A nanobody against a Paenibacillus GAF domain

The starting design is a 112-residue nanobody that lies across a helical face of a GAF domain-containing protein from Paenibacillus. Every structure and every judgment of binding described here comes from computation rather than measurement.

Target sequence: MDGGYTFAASDLQADRWREETGSDFAGIARLDEEGRLRWSALSGSTSTRTAQLTFKGARGDGFIATAIRSGRPTAYDARRASSMAGARSEPLLLAESLLAALALPCMERTGRLAGLLIFGRRSEEPYSENEIAGALAAFCQNRL

Starting nanobody: EVQLVESGGGLVQAGGSLRLSCVASGITVEDYALAWYRQPPGNERDWVATIYKSATVYADSVKGRFTVSRDNAKNTLYLQMNSLEPEDTATYYCWDNFTNIWGQGTLVTVSS

Modelled complex:
């Protein structure tokens, strides 16, 4: 059993954050020593495939990879996603039937990526700027 | 080489106002998620406010008294602090979420 950091990434914390963001899905992914993101908590998952997904990190083409490369919040909105390449590049969107999604990169004090918070909705309601600002303030303050 | 430089701190009487500045280089304040934090003497850093694009959010303890704004031409983030209380005494920092870079801080002391 590890310290409070591991507890903060528990399924119970993911449940609370999913509810607070009005999301159908939430996932907490942490960066390992080899530079790969691995799930540390999932909430609202409807597919056993989701837990088995591996992230390609910055090499991918979708919103998760964009968040990793840029270090900035990155959203997916199916109403605006006319390119099938973007949608096909994110297996999570298909596995969880997400029509809106948000990736929040969280950084260590050293400037290294500590992990991602990933939220999704099965409705077409996109994440607003106010929702993103609130999530950054609540969830990415050196908590990962 | 991102740098954030805070200024504008000082001594002010309770009920007074003060405006802090955070001048950025290496990033554009318009495009980034930026925040103000403060560290009271002998305590941990507390979140004050976050700005992301056109949205701002504030800690409950400062809502209605503090306002964050930007001057994109000067690449500067501001914190306007009104109705200051002694409990607002702290070193104030700006922080960039993208680079996880902190400024050096500027001390605000509010006397009763």
């Amino acid at each position: 059993m590890d310290g409070g950091y591991t507890f903060a990434a528990s399924d119970l914390q993911a449940d609370r954050w999913r509810e607070e963001t009005g999301s159908d899905f939430a996932g907490i992914a942490r960066l390992d020593e080899e530079g790969r993101l691995r799930w540390s908590a999932l909430s609202g998952s409807t597919s056993t495939r989701t837990a088995q997904l591996t992230f390609k990190g910055a090499r991918g083409d979708g919103f998760i990879a964009t968040a990793i490369r840029s270090g900035r919040p990155t959203a997916y909105d199916a109403r605006r996603a006319s390119s099938m390449a973007g949608a096909r590049s994110e297996p999570l969107l298909l596995a969880e039937s997400l029509l809106a999604a948000l990736a929040l990169p969280c950084m260590e004090r050293t400037g290294r990526l500590a992990g991602l918070l990933i939220f999704g909705r099965r409705s077409e309601e996109p994440y607003s700027e106010n929702e993103i600002a609130g999530a950054l303030a609540a969830f990415c303050q050196n908590r990962l | 080489e991102v740098q954030l430089v805070e200024s504008g701190g000082g001594l002010v009487q309770a009920g007074g106002s003060l405006r802090l500045s955070c001048v950025a280089s290496g990033i554009t304040v318009e495009d980034y998620a930026l925040a103000w934090y403060r560290q009271p003497p002998g305590n941990e850093r507390d979140w004050v406010a976050t700005i992301y694009k056109s949205a701002t959010v504030y800690a409950d303890s400062v809502k209605g008294r503090f306002t964050v704004s930007r001057d994109n031409a000067k690449n500067t983030l501001y914190l306007q602090m009104n109705s200051l209380e002694p409990e607002d005494t702290a070193t104030y920092y700006c922080w960039d979420n993208f680079t996880n870079i902190w400024g050096q801080g500027t001390l605000v002391t509010v006397s009763s």

Numbering runs sequentially along each chain, not by an antibody scheme. The nanobody's CDR2 loop covers the target's helical surface from Glu129 to Leu136, while framework residues Tyr37 and Trp47 meet it farther along, around Gln141. CDR1 and CDR3 reach the target loop bearing Arg72, and CDR3 also touches Met107 to Arg109. Each mutant is made from the best design so far, called the template, and compared with it. Substitutions are always in the nanobody.

The first mutant is A55G+F98P. Ala55 in CDR2 rests against target Glu129 and Asn130, and Phe98 in CDR3 against Ser70, Gly71 and Arg72. The mutant is expected to be a much weaker binder. No reliable binding mode emerges. Both substitutions remove contact surface and change backbone freedom, so either could be responsible.

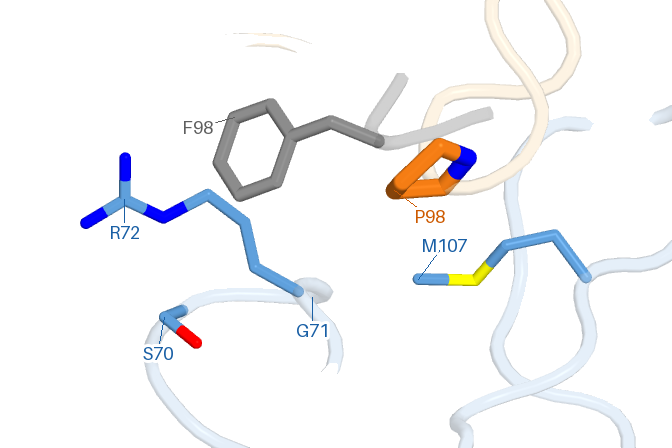
F98P, overlaid on the template's pose near target Ser70, Gly71, Arg72 and Met107, with the old side chain gray, the new one orange and target residues blue. Only one of the repeated predictions is pictured each time, with dashes for its possible hydrogen bonds; the text goes by what most predictions agree on, which may be fewer bonds.

A55I+V57Y enlarges both Ala55 and nearby Val57, which sits on target Ala133 and Gly134. The pair is computed to be strongly unfavorable, and the complex becomes uncertain. Such small target residues let the loop approach closely, perhaps leaving too little room for the added bulk.

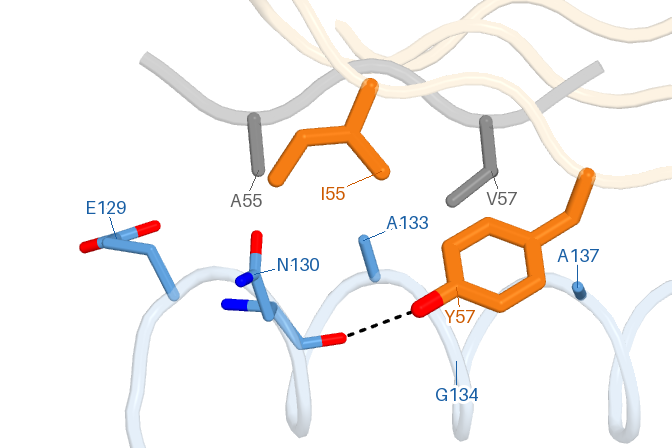
A55I and V57Y beside target Glu129, Asn130, Ala133, Gly134 and Ala137.

N100D puts a charge on CDR3 Asn100, which touches target Met107 and Arg109 and hydrogen-bonds to the Glu108 backbone. This mutant underperforms in silico. Asp100 only grazes Glu108 through Gly111, and the hydrogen bond is gone, possibly because a carboxylate cannot donate one as an amide can.

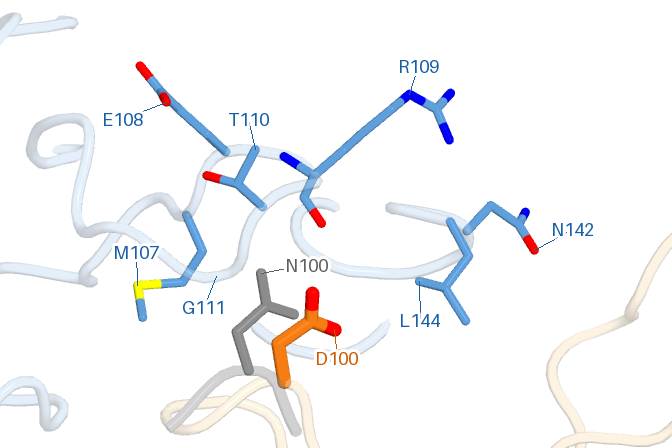
N100D near target Met107 through Gly111.

Y52F removes the hydroxyl from CDR2 Tyr52, which lies among target Pro73, Glu129, Ile132, Ala133 and Leu136. The result is expected to be a weaker binder. Phe52 keeps the nonpolar contacts but loses Glu129, and a new salt bridge from nanobody Asp31 to target Arg72 does not compensate. The hydroxyl may suit the polar rim of this greasy patch.

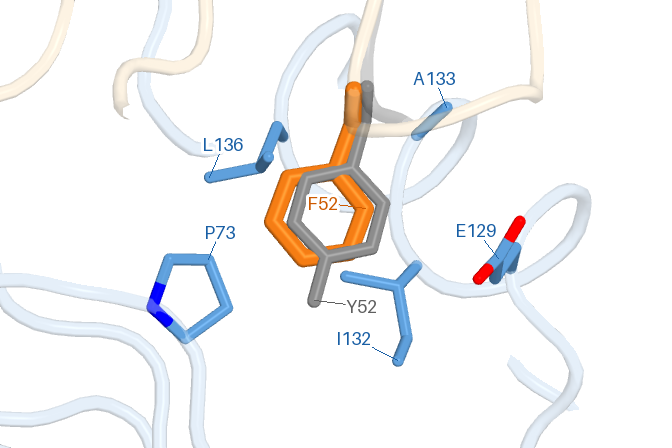
Y52F among target Pro73, Glu129, Ile132, Ala133 and Leu136.

A55N+N100D combines the same aspartate with an amide at position 55, opposite target Glu129 and Asn130. It underperforms badly in silico and cannot be placed with confidence. Since N100D alone costs less, Asn55 probably adds a penalty, perhaps by crowding a polar group against the helix.

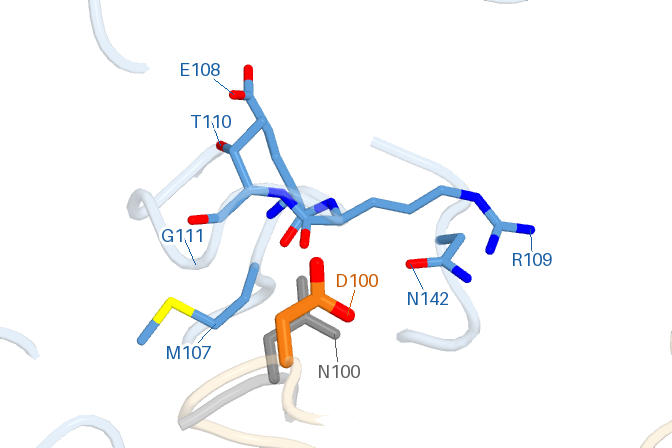
N100D, overlaid on the template's pose near target Met107 through Gly111.

In K53M+N97L, the residues replaced are CDR2 Lys53, which contacts target Glu129, and CDR3 Asn97, which lightly brushes Gly71, Pro105, Met107, Leu136 and Cys140. The combination is computed to be unfavorable. Met53 still meets Glu129, and Leu97 settles against Leu136 and Cys140. Nanobody Asn100 gains a hydrogen bond to the Arg109 backbone, while Phe98 leaves Gly71. Losing a positive charge beside Glu129 may matter, but the two effects cannot be separated.

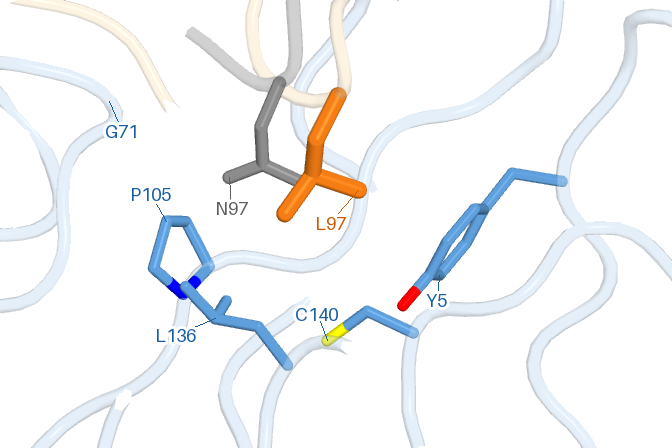
N97L near target Tyr5, Gly71, Pro105, Leu136 and Cys140.

A55Y+F98S adds a ring opposite target Glu129 and Asn130 and removes the one lying on Ser70 through Arg72. A much weaker binder is expected, with no dependable arrangement of the partners. Crowding at the helix or lost surface at the loop could each account for this.

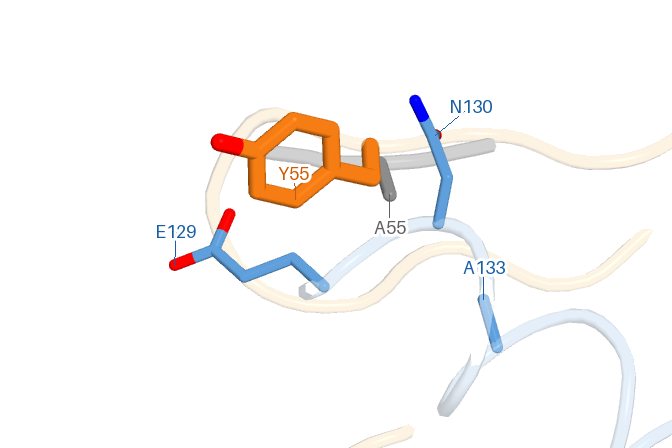
A55Y, overlaid on the template's pose near target Glu129, Asn130 and Ala133.

V57L lengthens the side chain over target Ala133 and Gly134 by one carbon. It underperforms in silico, and its placement is uncertain. Together with the earlier tyrosine mutant, this suggests that a compact side chain fits this flat spot better.

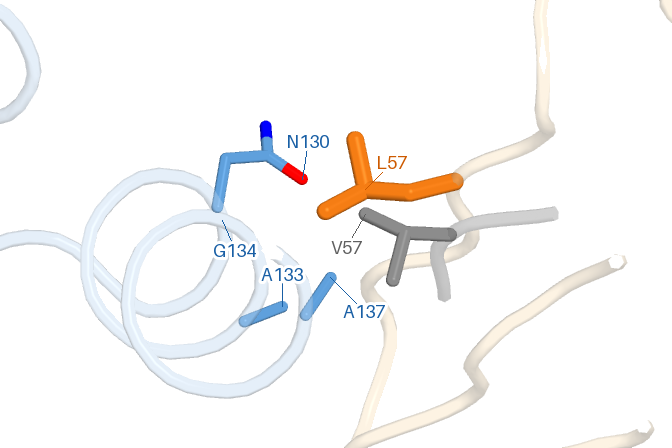
V57L facing target Asn130, Ala133, Gly134 and Ala137.

D31A removes a CDR1 carboxylate that makes only glancing contact with target Arg72. The substitution is computed to be neutral. Ala31 is equally peripheral, so the charge appears to contribute little here.

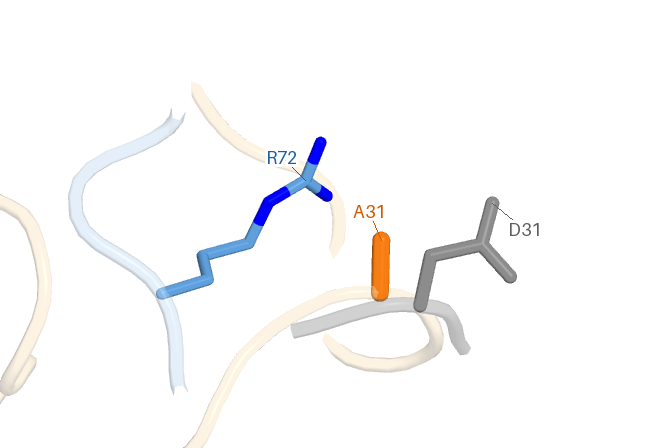
D31A beside target Arg72.

T50E+S54G alters two CDR2 residues: Thr50, which just reaches target Ala133 and Ala137, and Ser54, which hydrogen-bonds to Glu129 through both backbone and side chain. The pair is computed to be strongly unfavorable and yields no convincing complex. Burying a charge against the two alanines is a plausible cause, although the serine hydroxyl is lost too.

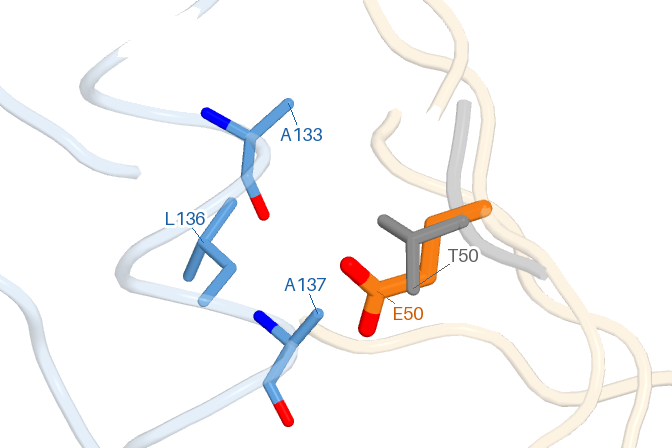
T50E, overlaid on the template's pose near target Ala133, Leu136 and Ala137.

Y32H places a smaller, more polar ring in CDR1, where Tyr32 leans on target Arg72. This mutant is expected to be a much stronger binder and becomes the template. His32 hardly reaches Arg72, nanobody Phe98 loses Gly71, and Asn100 trades its hydrogen bond to the Glu108 backbone for one to the Met107 backbone. These contacts do not explain the gain.

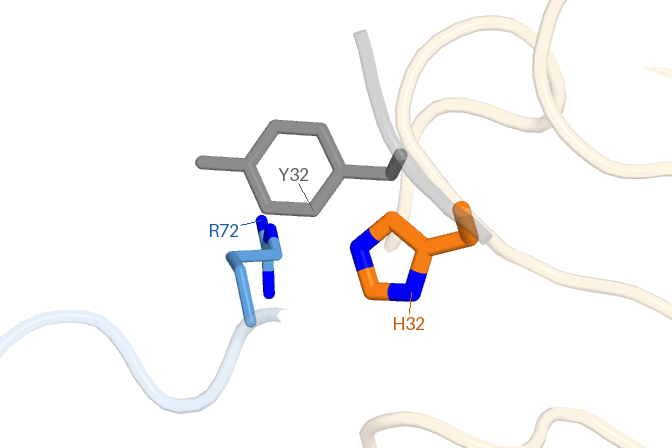
Y32H beside target Arg72.

A33E introduces an acid at CDR1 Ala33, which is in faint contact with target Leu136. It underperforms the new template by a wide margin in silico, and no trustworthy complex is predicted. A long, charged side chain is probably hard to accommodate against this nonpolar surface.

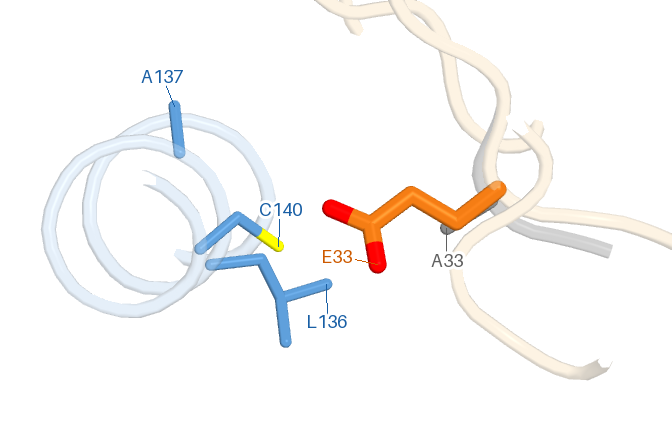
A33E facing target Leu136, Ala137 and Cys140.

T50I makes the residue skimming target Ala133 and Ala137 larger and nonpolar. The mutant performs about equally in silico and is not kept. Ile50 engages Ala133, Leu136 and Ala137, and nanobody Val57 gains Asn130. The surface seems to accept a hydrophobic group, but added contact alone brings no predicted benefit.

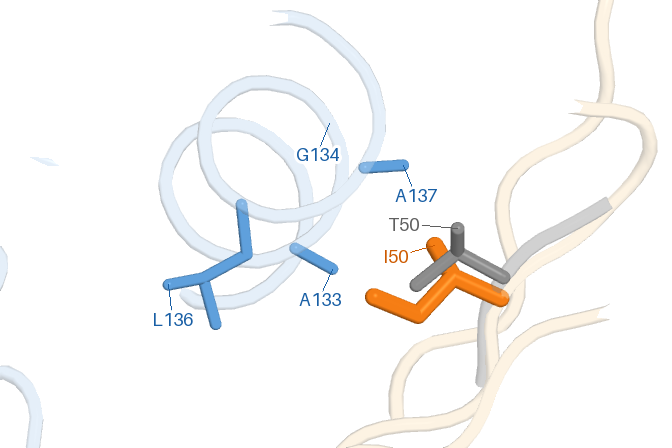
T50I against target Ala133, Gly134, Leu136 and Ala137.

N100D is next made in the His32 template, where Asn100 bonds to the target's Met107 backbone and touches Glu108 and Arg109. Here it is computed to be neutral. Asp100 retains only the Glu108 contact. Losing the amide's hydrogen bond therefore seems to matter in one background and not in another.

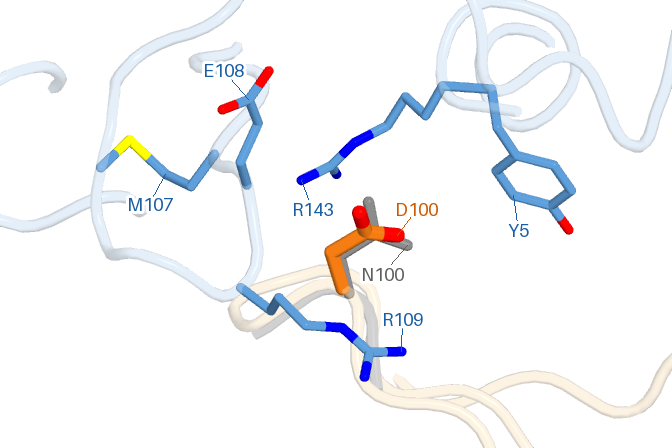
N100D near target Tyr5, Met107, Glu108, Arg109 and Arg143.

N97Y+N100D joins that substitution to one at Asn97, now loosely adjacent to target Pro105, Leu136 and Cys140. Binding is expected to be essentially unchanged. Tyr97 lies against Leu136 and Cys140, while Asp100 touches Glu108 and bonds to the Arg109 backbone. Nanobody Arg45 gains Leu144, but Trp95 loses Cys140, so the new contacts may simply replace old ones.

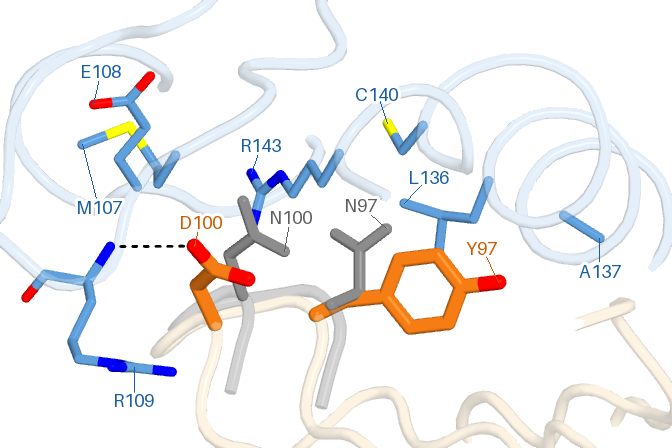
N97Y and N100D near target Met107 to Arg109, Leu136, Ala137, Cys140 and Arg143.

A55R offers a positive charge where Ala55 meets target Glu129 and Asn130. It is computed to be strongly unfavorable. Arg55 touches the same two residues without forming a salt bridge, and nanobody Asn100 gains contact with Met107. The contacts show no obvious fault, but the arginine is probably too long for so close an approach.

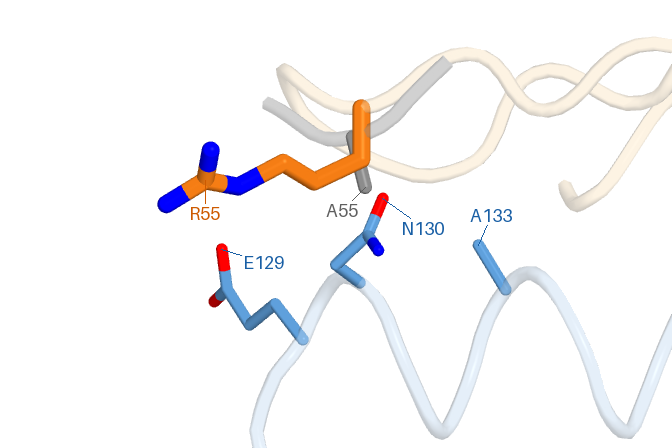
A55R beside target Glu129, Asn130 and Ala133.

S54G+N100H replaces two hydrogen-bonding residues, Ser54 at target Glu129 and Asn100 at Met107 through Arg109. The mutant matches the template in silico. Gly54 bonds to Glu129 through its backbone, and His100 rests on Met107. Neither original side chain appears essential here, which points toward Glu50 as the main liability in T50E+S54G, although that template was different.

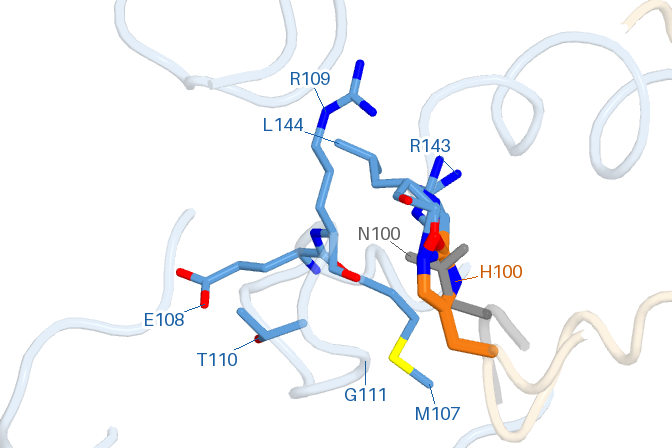
N100H near target Met107 through Gly111, Arg143 and Leu144.

T50I+A55V modestly enlarges Thr50, close to target Ala133 and Ala137, and Ala55, against Glu129 and Asn130. This mutant outperforms in silico and becomes the template. Ile50 contacts Ala137 and Cys140, while Val55 keeps its partners and adds Ala133. In the framework, Tyr37 exchanges its Gln141 contact for a hydrogen bond to the Cys140 backbone, and Trp47 gains Cys140 and Gln141. Because T50I alone is neutral, valine appears to make the difference, probably by filling a small gap, though it is untested without Ile50.

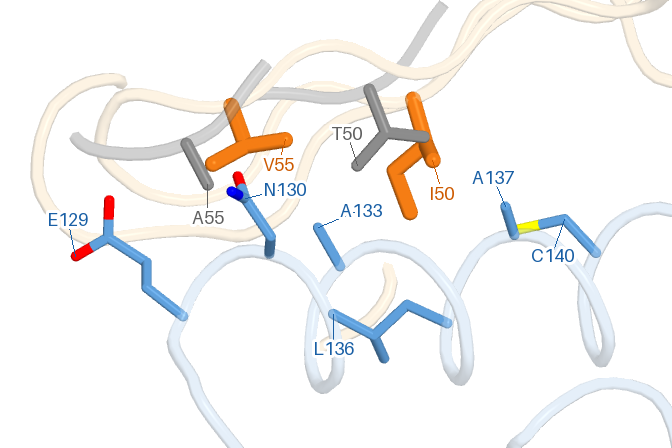
T50I and A55V along target Glu129, Asn130, Ala133, Leu136, Ala137 and Cys140.

The best design overall is thus Y32H+T50I+A55V. Its interface is predicted with confidence, and it is expected to be a much stronger binder than the starting nanobody.

Final nanobody: EVQLVESGGGLVQAGGSLRLSCVASGITVEDHALAWYRQPPGNERDWVAIIYKSVTVYADSVKGRFTVSRDNAKNTLYLQMNSLEPEDTATYYCWDNFTNIWGQGTLVTVSS

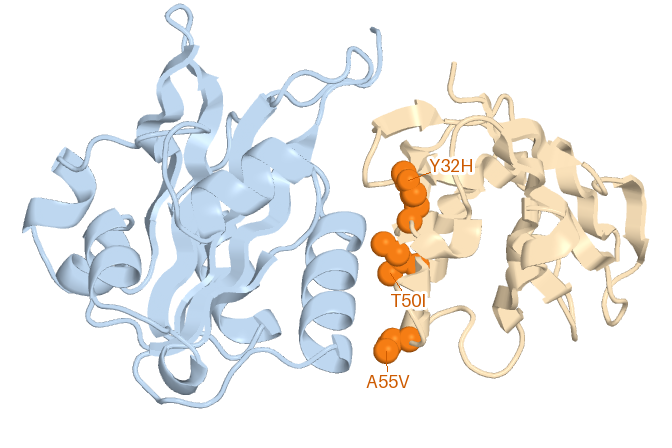
The final complex, with the target pale blue, the nanobody pale orange and the side chains that differ from the start as orange spheres.

The predictions favor a close, largely nonpolar fit along the target's helical face from Glu129 to Gln141. On the nanobody, that means tyrosine at 52 over Pro73, Ile132, Ala133 and Leu136, compact valines at 55 and 57, and isoleucine at 50 as the partner of Val55. Tyr37, Trp47 and Trp95 gather around target Cys140. Lys53 and Ser54 offer polar partners to target Glu129, though a backbone hydrogen bond can apparently suffice at 54. At the Arg72 loop, histidine is preferred to tyrosine at nanobody position 32, and Phe98 is worth keeping, although it is never changed alone. Positions 31 and 100 appear more forgiving, the latter only in the His32 background. The predictions argue against acids at 33 and probably 50, arginine and probably other long or polar side chains at 55, and enlarging Val57.